Client: A cysteine heading a Cys-x-x-Cys motif marks this site on the target, a glutaredoxin family protein. The binder is a 67-residue minibinder.

Target sequence: MPNITLTLIGKPSCHLCDDARLVVNDVVAQLHSADSPAIDPGVSRLIVRELSIETDRALFDEYWEQIPVLLINGKVHNFWRIDPVRLTNSLKELL

Starting binder: MEELIEEIKRLLEELRDDPEIYERYSKFFERLLRRYEEFGIEEEVFIEKLMLLRDGIIKEIIRKRNN

Computed backbone of the complex, before any changes:
């Protein structure tokens, strides 16, 4: 099964970004729980990364209007507000 | 919220001397207004994005003054 990379693009001192981080972390934690047998604790297929528009001008130019933006394997999944049900369903389809 | 919108309008006028920067921030402002007024994004999201836009414009103004 291929790896699934979640990339959250945002910035420090951003309330929407903080909220999005909490949603992403909560969904990932729920998918890693014992109730999800497709994900073994010792073999994680969900990779979570965070990037900041403040440290990369190219990220600023492309994404600053959209932050917080969540990419799944490089494709925009959601932005500003992340729907935890939609995210969970999308990840389950890829697992 | 109306006060924040008016502040952004004033701040944008300070960027007119740099058409590329003025156009970038003006287009974002117009798209954000449309998303709120026509597509109904949440007021909390709208206000947060307005504040981020304001902060960005202010940083550009300061950068221009330091050049």
């Amino acid at each position: 099964m291929p790896n699934i990379t979640l990339t959250l693009i945002g910035k420090p001192s951003c309330h929407l970004c903080d909220d999005a981080r909490l949603v992403v972390n909560d969904v990932v934690a729920q998918l890693h729980s014992a109730d999800s047998p497709a994900i073994d604790p010792g073999v994680s297929r969900l990779i979570v990364r965070e990037l900041s528009i403040e440290t990369d001008r190219a990220l600023f130019d492309e994404y600053w209007e959209q932050i917080p933006v969540l990419l799944i394997n490089g494709k925009v999944h959601n932005f500003w507000r992340i729907d935890p049900v939609r995210l969970t369903n999308s990840l389950k389809e890829l697992l | 919220m109306e006060e924040l919108i008016e502040e952004i309008k004033r701040l944008l006028e300070e960027l007119r001397d740099d058409p590329e920067i003025y156009e970038r921030y003006s287009k974002f402002f117009e798209r954000l207004l449309r998303r709120y007024e026509e597509f109904g994004i949440e007021e909390e999201v709208f206000i947060e994005k307005l504040m981020l836009l304001r902060d960005g414009i202010i940083k550009e103004i300061i950068r221009k003054r330091n050049n």

Consultant: Every structure and outcome here is a model's prediction, unchecked by experiment. Substitutions are always in the binder, and the residues they contact are the target's.

Client: The starting design has no reliable binding pose, so no contacts can be assigned. What does E42D/L53F, in a loop and helix 3, do?

Consultant: It underperforms the start in silico. There is still no dependable pose to explain why, and the start remains the current lead.

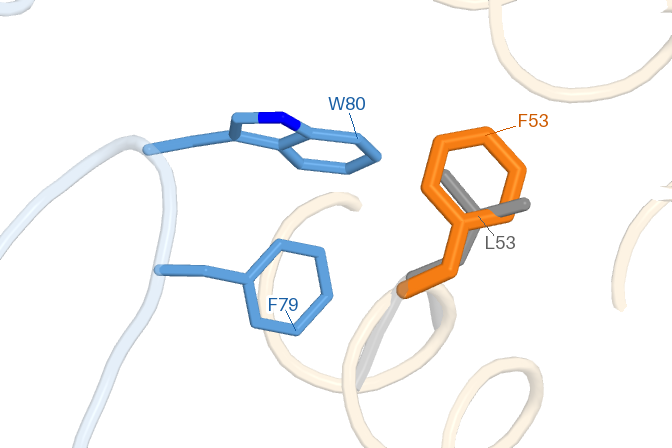
L53F near target F79 and W80, with the old binder overlaid on the new pose; old side chains are gray, new ones orange and target residues blue. These views use one predicted model apiece and draw its polar contacts as dashes; the discussion ignores those that don't recur across predictions.

Client: What about L32I/G56F, in helices 2 and 3, again without known contacts?

Consultant: The modelled interface improves greatly, making this the current lead. A pose emerges with F56 against target K11, I53, F60 and W64, while I32 only grazes W80. The ring probably fills a hydrophobic patch that glycine cannot, though the two changes arrive together.

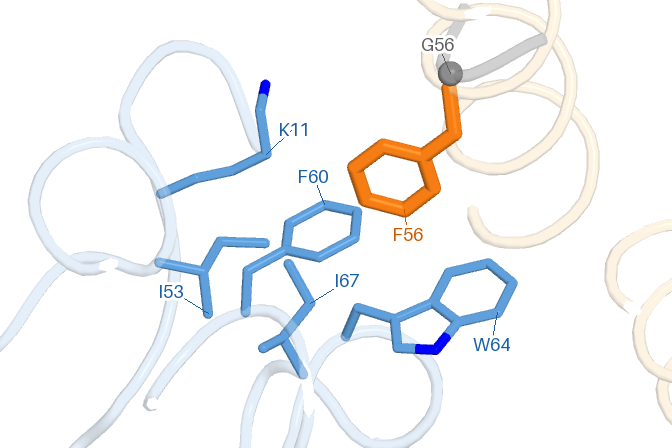
G56F with target K11, I53, F60, W64 and I67.

Client: Next is F28L/F56N. F28, in helix 2, rests on target W64 and E65, and F56 has those four partners.

Consultant: Predicted affinity decreases sharply, and no credible pose remains. Both rings beside W64 go at once, and polar asparagine is probably a poor match for that patch.

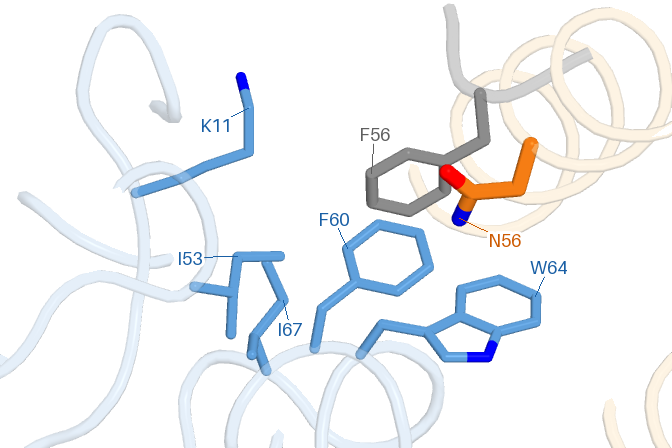
F56N with target K11, I53, F60, W64 and I67.

Client: And F28K/E42W/L52M? Besides F28's contacts, E42 forms a salt bridge with target R81, and L52, in helix 3, touches C14.

Consultant: This is computed to be highly unfavorable, with no settled pose. Losing a ring and a charge pair could both matter, but their shares cannot be separated.

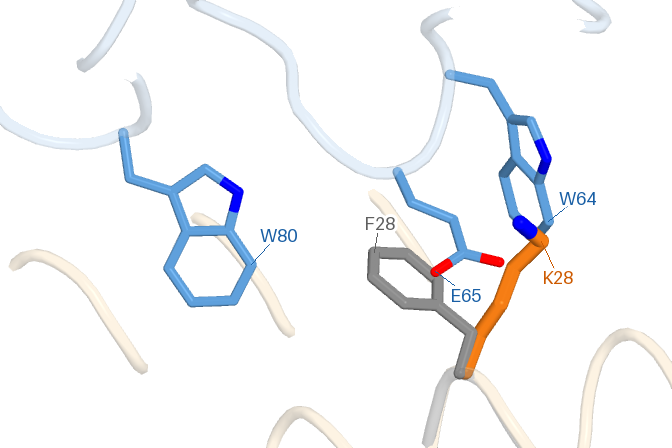
F28K overlaid on the earlier pose, with target W64, E65 and W80.

Client: How does R24D/E42Y/E44W fare? R24, in helix 2, pairs with target D61 and lies against W64. Both glutamates pair with R81, though E44 is also near the like-charged D19.

Consultant: The modelled interface deteriorates badly, and the pose becomes uncertain. R81 loses both acidic partners and an aspartate may now face D61, so electrostatics is a plausible cause.

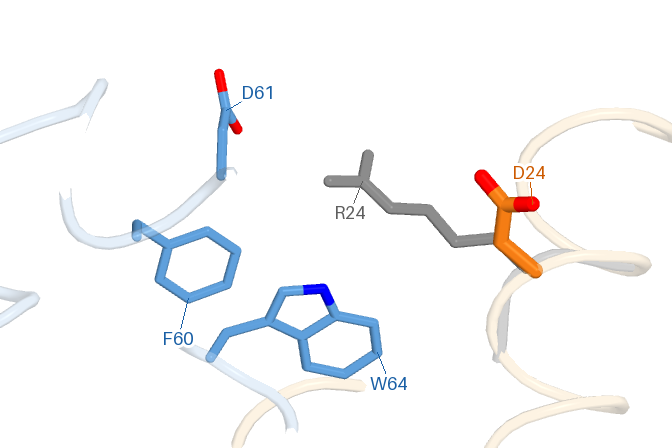
R24D overlaid on the earlier pose, with target F60, D61 and W64.

Client: Then F28V/R35Y/K49F. F28 touches target W64 and E65, and R35 touches F79 and W80. K49 lies along L16 and W80 and hydrogen-bonds to the backbone of E65 and I67.

Consultant: It underperforms by a wide margin in silico, leaving no trustworthy pose. One possible reason is that lysine offers both a greasy stem and a hydrogen-bonding tip, and phenylalanine has no such tip.

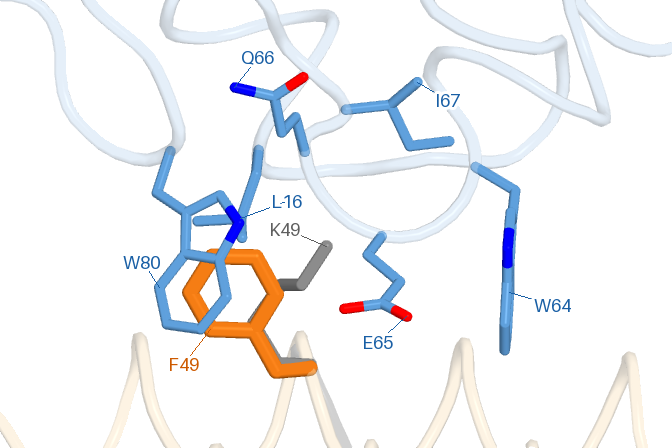
K49F overlaid on the earlier pose, with target L16, W64, E65, Q66, I67 and W80.

Client: What of R31E/E48G? R31, in helix 2, has a salt bridge to target E65, and E48, in helix 3, sits against H15 and L16.

Consultant: Predicted affinity increases, and this becomes the current lead. E31 has no persistent contact and G48 just brushes L16. Elsewhere F28 gains W80 and L52 gains K11, while V45 leaves L16. Removing bulk may let the helices settle differently, although the contacts don't clearly explain why giving up a salt bridge pays.

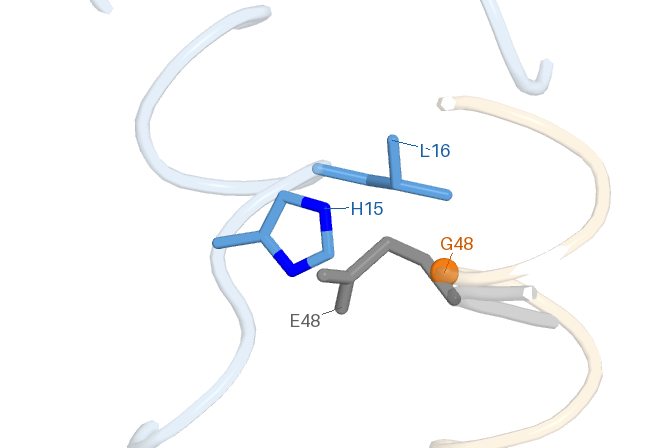
E48G with target H15 and L16.

Client: Now R24K/L52F. R24 touches target W64, close to the like-charged R57, and L52 nestles against K11, C14 and I67.

Consultant: The pair is computed to be strongly unfavorable. K24 keeps W64 and F52 adds L16 to leucine's partners, while V45 loses R81. The ring may be too bulky beside the cysteine; an extra contact need not mean a better fit.

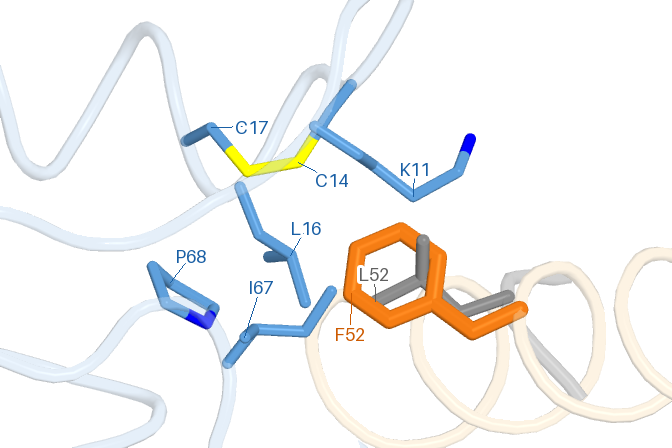
L52F with target K11, C14, L16, C17, I67 and P68.

Client: And F28V/I41L? F28 now spans target W64, E65 and W80, and I41, in the loop, touches W80.

Consultant: The modelled interface deteriorates. L41 retains W80 and I32 gains it, but V28 reaches only W64 and E65. The E44 bridge to R81 and L52's contact with K11 also go. Valine is probably too short to span both tryptophans.

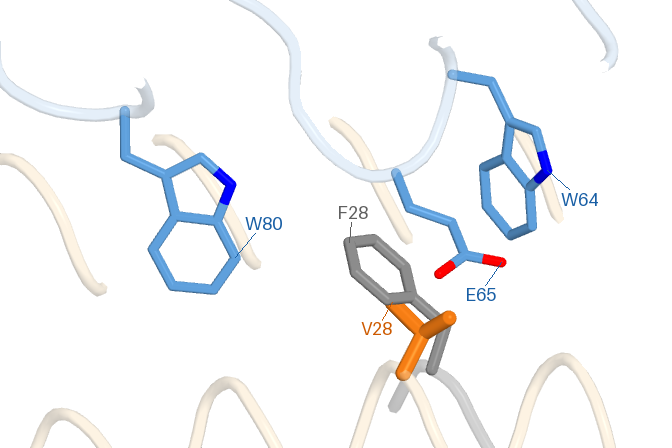
F28V with target W64, E65 and W80.

Client: What happens with G48D/F56V? G48 skims target L16, and F56 covers K11, I53, F60 and W64.

Consultant: Predicted affinity decreases steeply. D48 presses on L16, and V56 keeps only F60 and W64. Among other shifts, R24 trades W64 for a bridge to E65, and K49 loses L16. An underfilled patch and a charge against leucine are both plausible costs.

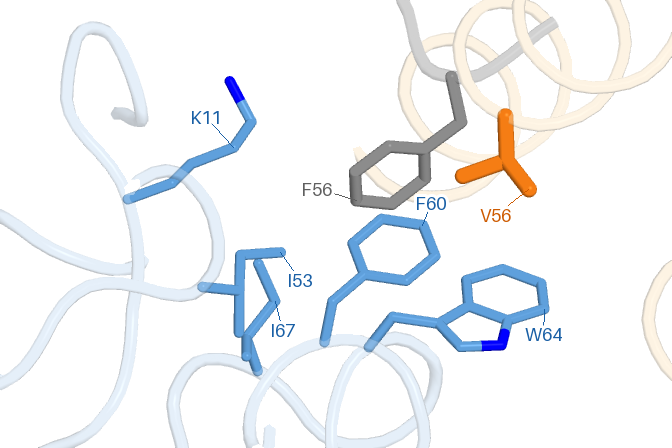
F56V with target K11, I53, F60, W64 and I67.

Client: Consider R35M/V45I/L52N. R35 touches target F79 and W80, V45 in helix 3 touches W80 and R81, and L52 meets K11, C14 and I67.

Consultant: In silico it underperforms heavily. M35 keeps only W80, I45 only R81 and N52 only K11. F28 also loses W80, and K49 loses L16 and its bond to I67. Asparagine likely suits the nonpolar surface of C14 and I67 poorly.

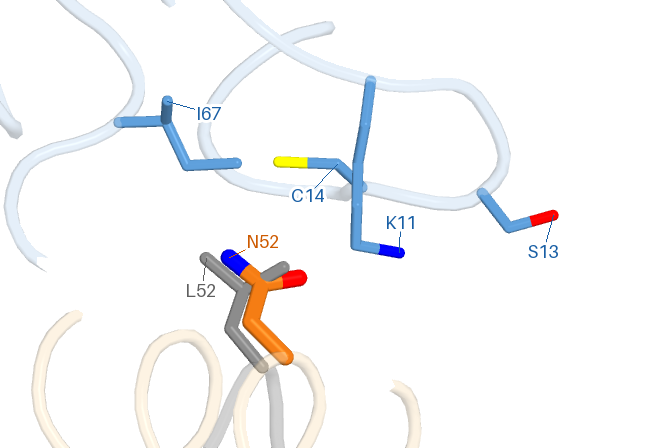
L52N with target K11, S13, C14 and I67.

Client: What about R24K/I32L/V45I? R24 lies on target W64 near R57, I32 hardly reaches W80, and V45 touches W80 and R81.

Consultant: This outperforms the current lead in silico and replaces it. K24 keeps W64 without the close approach to R57, and both I45 and the restored L32 rest on W80. Less repulsion and snugger packing may each help. R24K and V45I both appeared in losing rounds, which casts suspicion on their companions there.

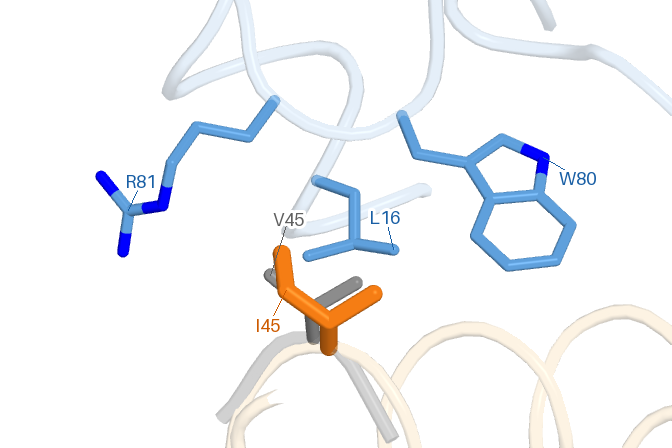
V45I with target L16, W80 and R81.

Client: Next, Y25R/F28H, both in helix 2. Y25 leans on target W64, and F28 on W64, E65 and W80.

Consultant: The modelled interface deteriorates severely, with no reliable pose. Histidine is aromatic but smaller and more polar, and arginine is charged, so the hydrophobic cover over W64 probably suffers.

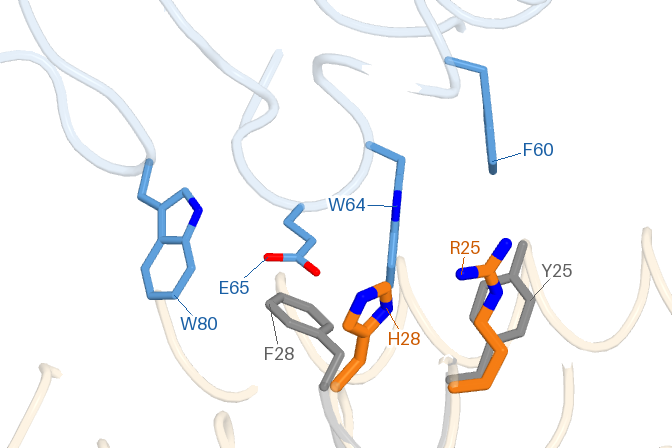
Y25R/F28H overlaid on the earlier pose, with target F60, W64, E65 and W80.

Client: And K24L/R35A/F56A? K24 touches target W64, R35 touches W80, and F56 fills its patch at K11, I53, F60 and W64.

Consultant: They are computed to be very unfavorable, and the pose can no longer be placed. The alanines presumably strip packing from both tryptophans.

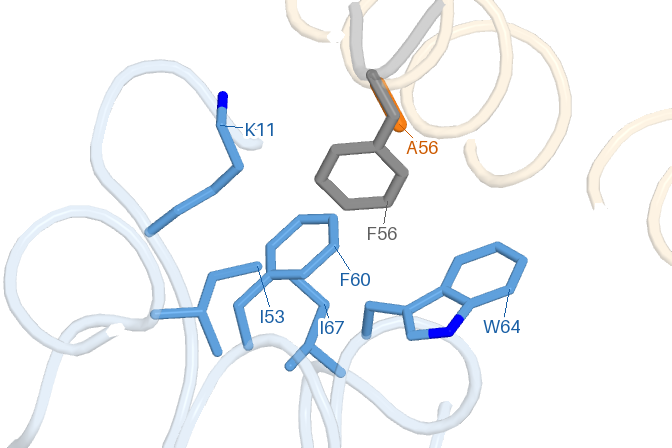
F56A overlaid on the earlier pose, with target K11, I53, F60, W64 and I67.

Client: How about E44D/K49R/L53N, all in helix 3? E44 bridges to target R81 near D19. K49 touches L16 and W80 and bonds to the E65 and I67 backbone. Binder L53 grazes W64.

Consultant: Predicted affinity decreases. D44 loses R81 and merely brushes L16. R49 keeps the packing and the I67 bond but swaps the E65 backbone for that of W64, which N53 still grazes. Aspartate may be too short for the bridge, and arginine may fit less neatly.

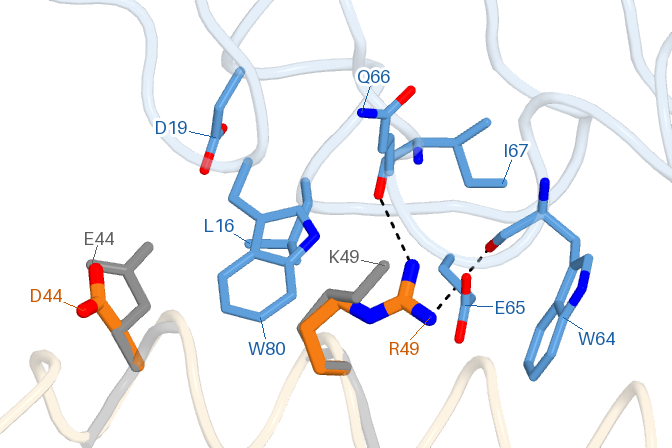
E44D/K49R with target L16, D19, W64, E65, Q66, I67 and W80.

Client: In the loop, what does I41F/E42K do? I41 now only skims target W80, and E42 pairs with R81.

Consultant: The result is computed to be markedly unfavorable, without a convincing pose. Lysine would turn attraction to R81 into repulsion, though the larger ring might also crowd W80.

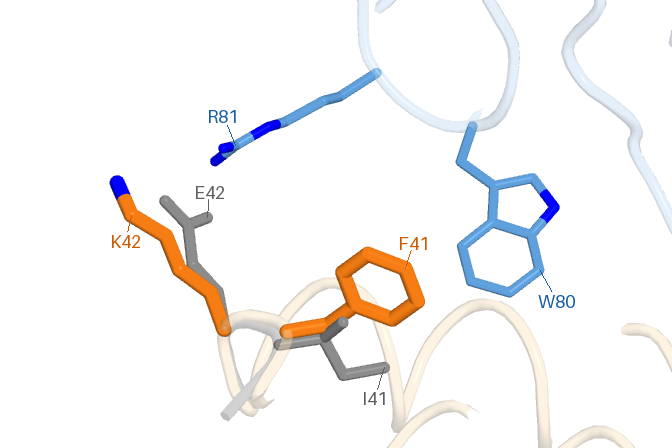
I41F/E42K overlaid on the earlier pose, with target W80 and R81.

Client: Then Y25I/L32Y/I45Y. Y25 sits on target W64, and L32 and I45 on W80.

Consultant: The modelled interface deteriorates greatly, and no pose is dependable. Two tyrosines may overfill the space around W80, while W64 loses a ring.

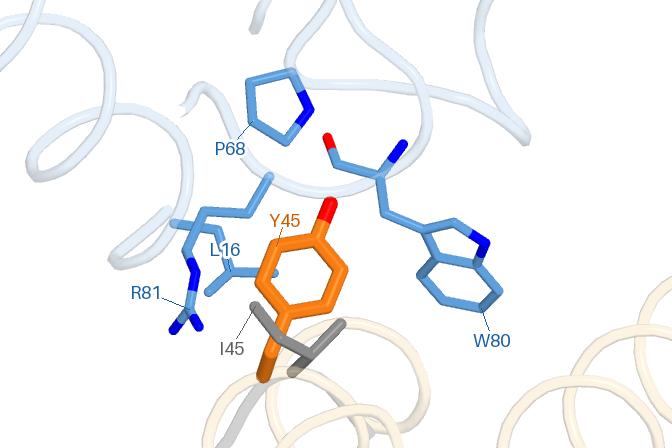
I45Y with target L16, P68, W80 and R81.

Client: And K24V/F28I/I45Y? K24 touches target W64, F28 touches W64, E65 and W80, and I45 touches W80.

Consultant: Predicted affinity decreases drastically, again with no firm pose. Shorter, branched side chains may fall short of W64, and tyrosine may crowd W80, but I45Y is never seen alone.

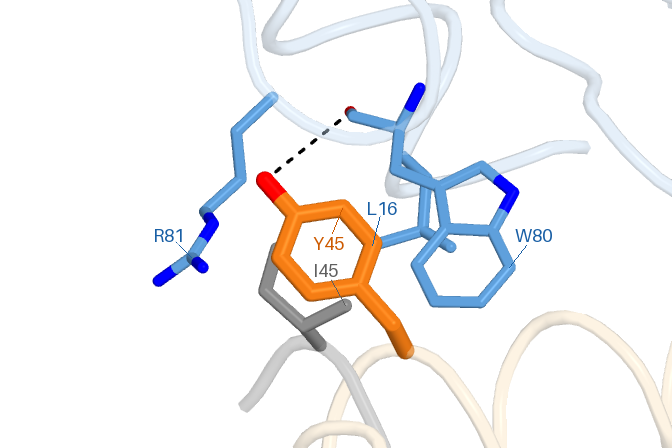
I45Y with target L16, W80 and R81.

Client: Which design comes out best overall?

Consultant: The one from round twelve, carrying R24K/R31E/V45I/E48G/G56F. It far outperforms the start in silico and has a confidently predicted interface.

Final binder: MEELIEEIKRLLEELRDDPEIYEKYSKFFEELLRRYEEFGIEEEIFIGKLMLLRDFIIKEIIRKRNN

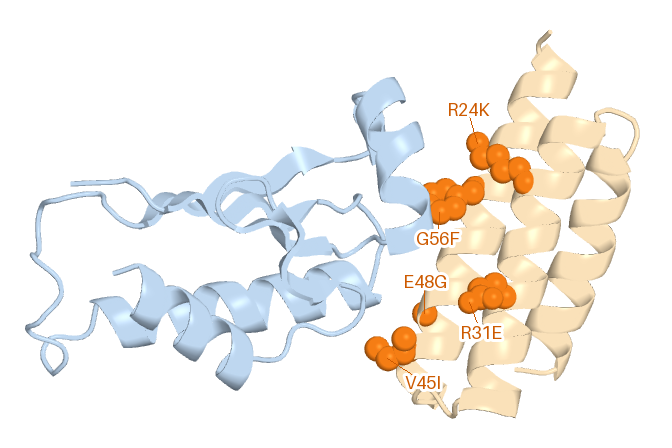
The final complex, with the target pale blue, the binder pale orange and side chains that differ from the start as orange spheres.

Client: So what does this target want from a binder?

Consultant: The predictions favor hydrophobic cover for its two tryptophans. Binder F56 occupies the patch of K11, I53, F60 and W64, and F28 spans W64 and W80. Y25 and the stem of K24 add to W64, while aliphatic L32 and I45 and the long R35 surround W80. Leucine suits position 52, against C14 and I67, and lysine suits 49, where it both packs and bonds to the target backbone.

Around that core, they favor complementary charges: E42 and E44 with target R81, D55 with K11, and K59 with E54. Position 48, beside L16, does well as glycine.

They disfavor smaller or polar replacements at 28 and 56, a ring or asparagine at 52, tyrosine at 32 or 45, and loss of the acids facing R81. Since every round combines substitutions, each of these preferences is an inference.